# Fitting a minibinder to a Pseudomonas Knr4/Smi1-like protein

A tryptophan, set in a helix among hydrophobic and acidic neighbours, marked the site studied on this Knr4/Smi1-like domain-containing protein from Pseudomonas. All structures and outcomes here were computed, and none has been checked by experiment.

Target sequence: MDFEIFERLIDDARQRQPIWFELETDQPPNASQIQHAQQQLNCLLPDDYLRFISRHGGGFFALGTVYSLDPDSSLNLVQLNQQYAALRGQHVLFSDNGCGDLYGFAIRDGRCLPRVSIYRHDDERWSSFAPADFLQFLLAHCVNYQERT

Starting minibinder, 85 residues: SKKPPKEVVEKLVEQLKELFKEHGVPEEPSEILEEILELFNDDDPENNKKLEEKAKEVKEMVKDTLPEEDQLQLYFLANIIRNAQ

The binder's fourth helix supplied most of the starting interface. Its F76 lay against target I19, W20, L23 and L63, flanked by binder L72, Y75, N79, I80 and N83. From the first helix, V8 reached target I19. Each variant was made from, and compared with, the working design, the best found up to that point.

## 1. Position 11

The first edit, K to E at position 11, was predicted to stabilize the complex greatly and entered the working design. This first-helix lysine had no lasting target contact, whereas glutamate rested against target I19. Nearby, binder Q15 gained hydrogen bonds to target Q17 and W20, although binder K63 lost its salt bridge to target D122. Better seating of the first helix probably outweighed the losses.

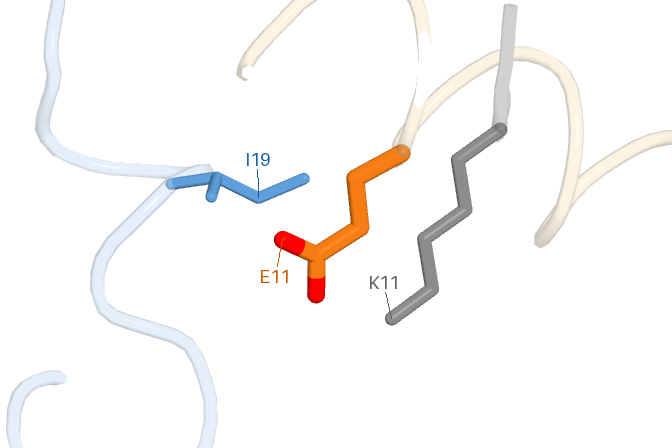
K to E at position 11 beside I19, with the old side chain gray, the new one orange and the target blue. In every panel, a dashed line is a polar contact in that particular model; the text goes by what most predictions agree on, which may be fewer bonds.

## 2. Positions 73 and 79

With Q to N at position 73 and N to T at position 79, the variant ranked far lower. Both sat in the fourth helix. Binder N73 gained a hydrogen bond to target N144, while position 79 traded its bond to target T65 for one to the backbone of N97. The binder shifted and lost both Q15 hydrogen bonds, but neither edit could be singled out.

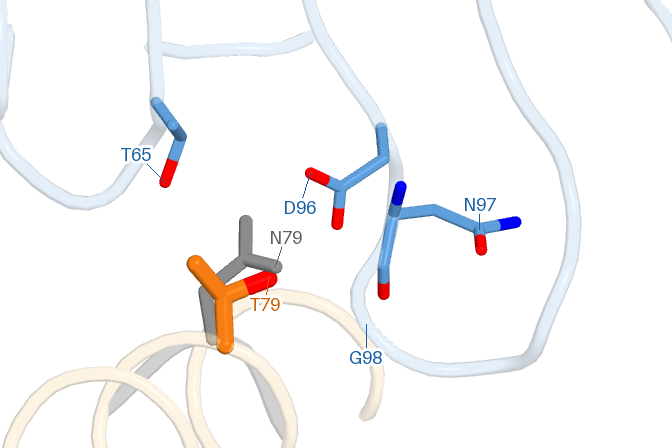
N to T at position 79 near target T65 and N97, with the old binder laid onto the new pose.

## 3. Position 75

Changing Y to V at position 75 gave a variant predicted to bind worse. Tyrosine had lain along target loop residues G64, N97 and G98 and hydrogen-bonded to T65 and D96. The short valine only grazed target L63 and N97, apparently unable to span the gap.

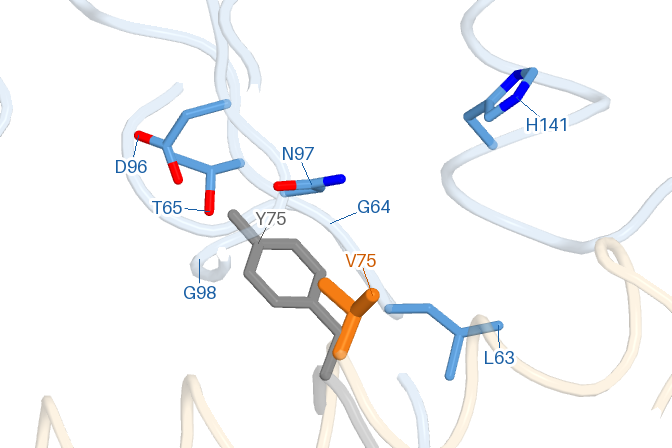
Y to V at position 75 facing target G64, T65, D96 and N97.

## 4. Position 75

The edit Y to F at position 75 left the ranking essentially unchanged, and tyrosine stayed. Phenylalanine gave up the hydrogen bonds but still covered target G64, N97 and G98. Taken with the valine result, this suggested that the ring mattered more than its hydroxyl.

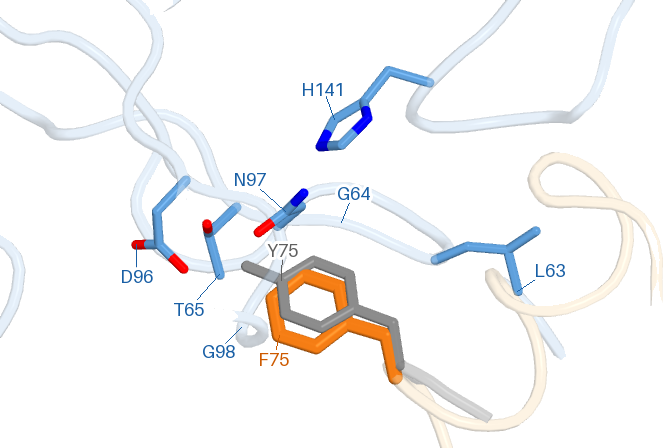
Y to F at position 75 beside target G64, N97 and G98.

## 5. Position 73

Made alone, Q to N at position 73 underperformed badly in silico. Glutamine had merely brushed target W20 and L63, and asparagine brushed target N144 instead. Such faint contacts explained little. The cost more likely came from a shift of the binder, which again broke its Q15 hydrogen bonds and separated its V8 from target E22.

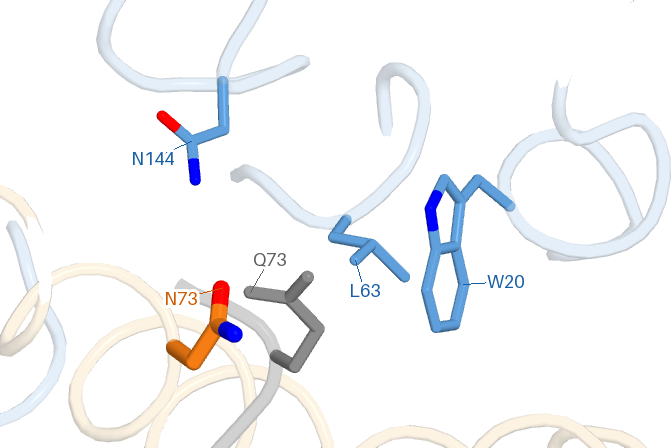
Q to N at position 73 among target W20, L63 and N144.

## 6. Position 11

Shortening E to D at position 11 was predicted to destabilize the complex severely. Aspartate kept the charge but no longer held target I19, and the binder moved, losing its Q15 hydrogen bonds. Negative charge alone therefore seemed insufficient without the reach of glutamate's extra methylene.

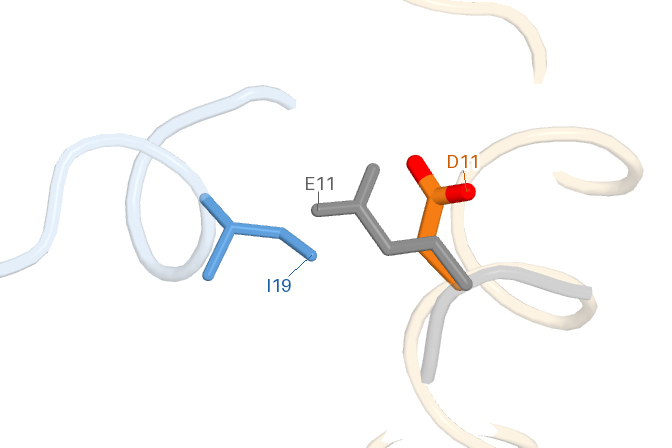
E to D at position 11 near target I19, with the old binder superimposed on the new pose.

## 7. Positions 72 and 79

A variant combining L to S at position 72 with N to D at position 79 came out far behind in the prediction. Leucine had touched target L63, H141 and N144, of which serine kept only L63. Aspartate retained the hydrogen bond to target T65 but brought a negative charge close to target D96. Lost packing, repulsion or both could have been responsible.

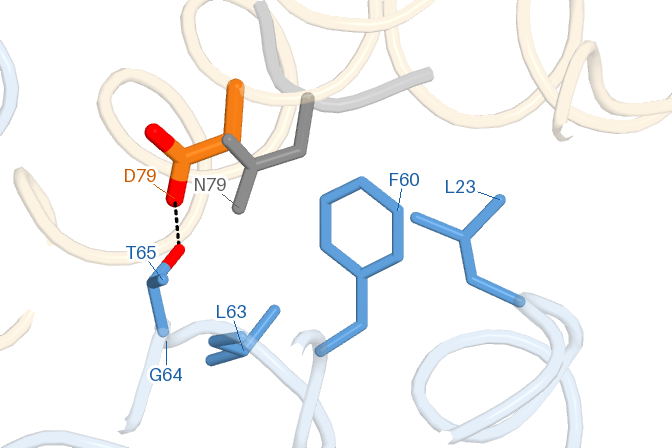
N to D at position 79 near target F60, G64 and T65.

## 8. Position 72

After the edit L to I at position 72, the design was predicted to bind far worse. Isoleucine kept target L63 and H141 but lost N144, and binder Y75 lost its hold on target G64, T65 and the D96 backbone. Branching closer to the backbone may have spoiled the local fit despite similar hydrophobicity.

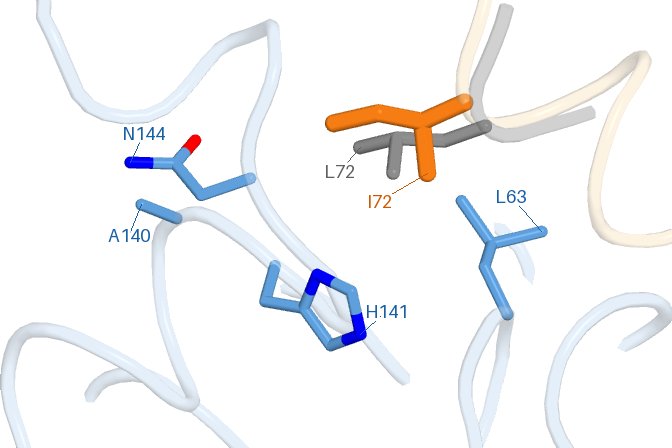
L to I at position 72 beside target L63, H141 and N144.

## 9. Position 11

The variant carrying E to W at position 11 ranked far lower. Tryptophan touched target W20 as well as I19, but binder Q15 lost both hydrogen bonds and binder F76 lost target I19. The large ring seemed to gain contact at its neighbours' expense.

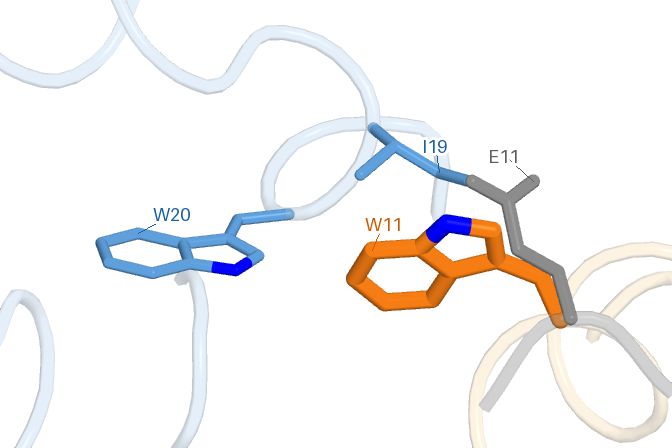
E to W at position 11 by target I19 and W20, with the old binder laid onto the new pose.

## 10. Positions 8 and 76

Together, V to K at position 8 and F to V at position 76 underperformed by a wide margin in silico. The binder could no longer be placed reliably, so its new contacts were unknown. Previously, V8 had met target I19 and E22, and F76 had covered target I19, W20, L23, A62 and L63. Shrinking that central ring was a plausible cause, though the lysine's share could not be separated.

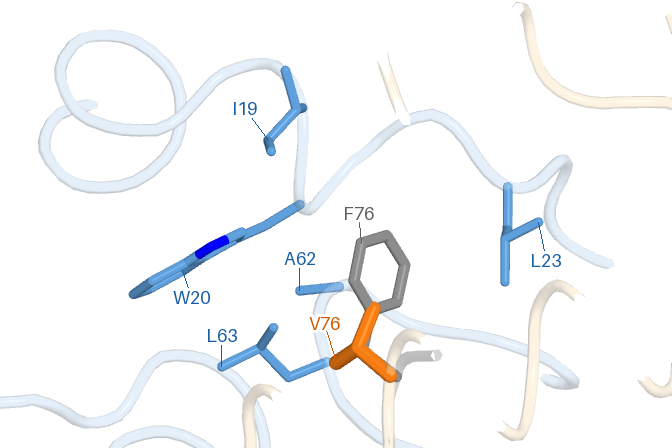
F to V at position 76 among target I19, W20, L23 and L63, with the variant laid onto the earlier pose.

## 11. Positions 4 and 73

Pairing P to S at position 4 with Q to N at position 73 produced a variant predicted to bind better, and both edits were carried forward. In the binder's N-terminal loop, proline had skimmed target E22, while serine skimmed L23 and E24. The pose shifted, and binder N73 hydrogen-bonded to target W20. The Q15 bonds disappeared again, but now binder K2 lay against target L23 and E24, and binder K3 paired backbones with target E22.

Since the position 73 edit had ranked far lower alone, serine made the difference in this pairing. Removing proline's constraint perhaps let the loop settle along the target, although serine was never tried by itself.

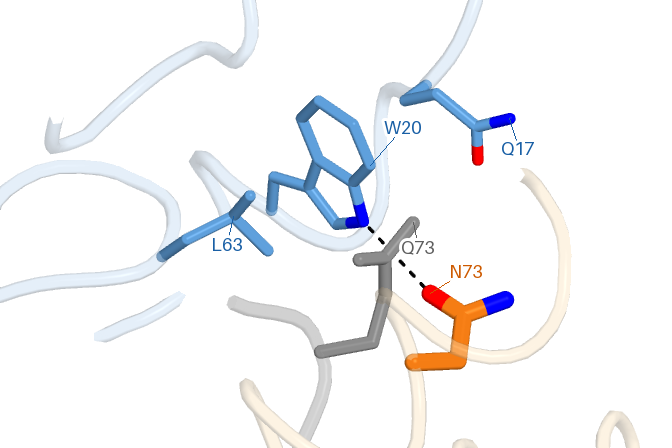
Q to N at position 73 near target Q17, W20 and L63.

## 12. Positions 46 and 55

The edits E to A at position 46 and A to V at position 55 made no appreciable difference to the prediction and were not kept. Neither third-helix position held a persistent target contact before or after.

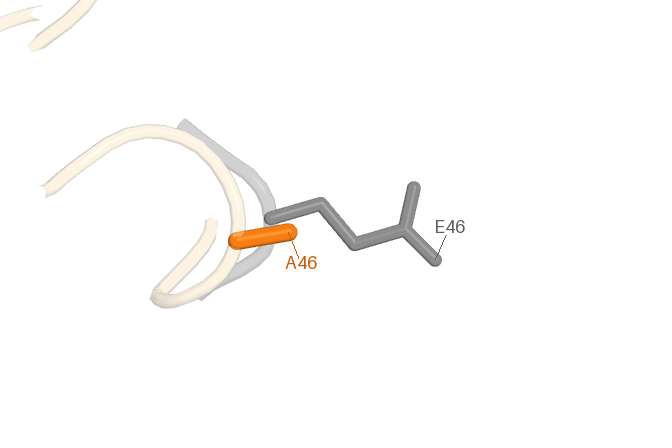
E to A at position 46, with no target residue close enough to draw.

## 13. Position 3

With K to R at position 3, the variant ranked level with the working design, which kept lysine. Arginine reproduced the backbone hydrogen bonds to target E22 and E24, along with the packing and salt bridge to E22.

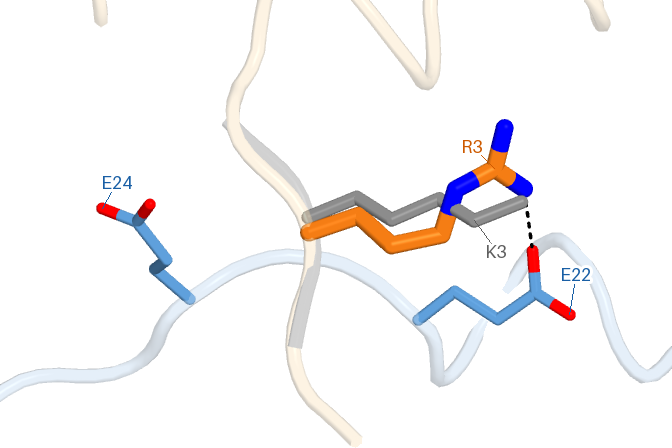
K to R at position 3 alongside target E22 and E24.

## 14. Position 3

The edit K to N at position 3 came out about even in the prediction and was set aside. Asparagine lost the salt bridge and packing with target E22 but preserved the backbone bonds to E22 and E24. The main chain thus appeared to do the important work here.

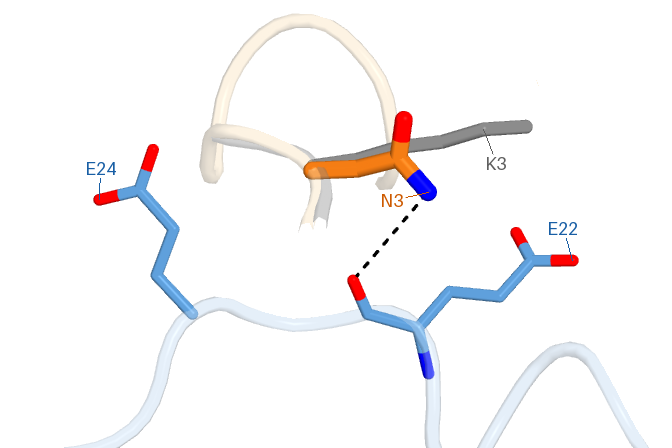
K to N at position 3 alongside target E22 and E24.

## 15. Position 12

Changing L to R at position 12 was predicted to destabilize the complex strongly. Arginine still touched target I19 and added a salt bridge to E22. However, binder P5, V8 and E11 lost contact with target E24, E22 and I19, respectively, suggesting that the long, charged side chain unsettled the first helix's packing.

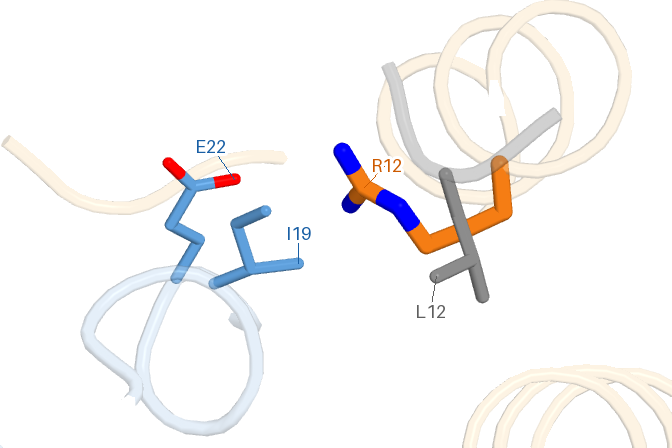
L to R at position 12 next to target I19 and E22.

## 16. Position 79

On its own, N to T at position 79 performed about as well in silico as the working design and was not adopted. Threonine kept the hydrogen bond to the backbone of target L63, lost the one to G64 and added contact with F60, apparently an even trade.

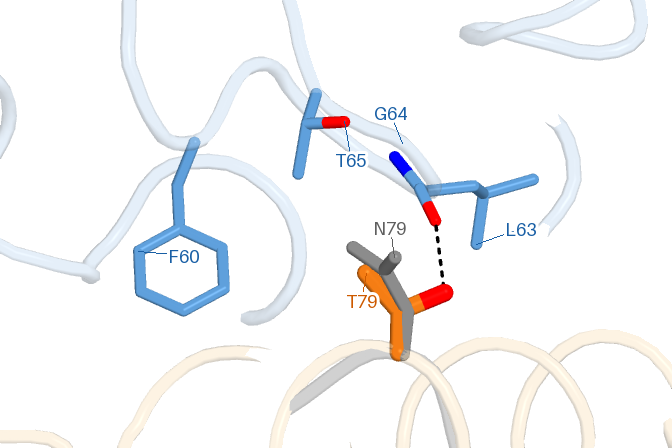
N to T at position 79 among target F60, L63, G64 and T65.

## What the predictions favored

The best design was variant 11, which ranked far above the start. It carried P to S at position 4, K to E at position 11 and Q to N at position 73.

Final sequence: SKKSPKEVVEELVEQLKELFKEHGVPEEPSEILEEILELFNDDDPENNKKLEEKAKEVKEMVKDTLPEEDQLNLYFLANIIRNAQ

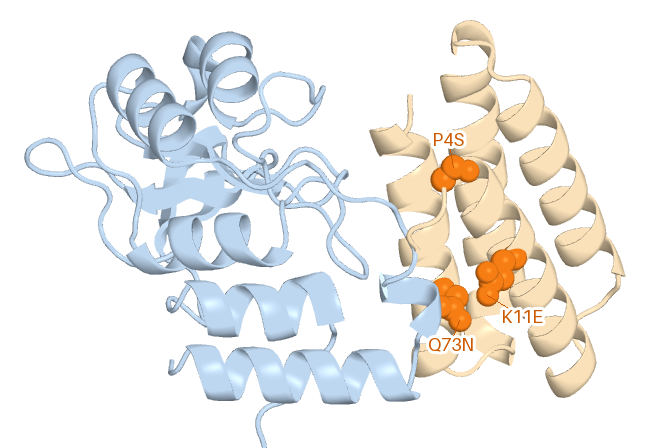
The final complex, with the target pale blue, the binder pale orange and side chains that differ from the start as orange spheres.

The predictions favored a hydrophobic centre on the binder's fourth helix. F76 covered the patch around target W20, L23 and L63, though it was never edited alone, and position 72 preferred leucine to isoleucine. An aromatic ring was favored at 75 in the earlier pose, but was not among the final contacts. Position 79 accepted neutral asparagine or threonine in the final pose, while aspartate near target D96 remained suspect.

On the first helix, glutamate at 11 and leucine at 12 suited target I19 best among the residues tried. The N-terminal loop paired with the backbone of target E22 and E24, tolerating different polar side chains at binder position 3. Asparagine at 73 was favored only together with serine at 4. The predictions argued against shortening side chains that reached the target, as at 11 and 75, and against bulky replacements that won a new contact while displacing those around it.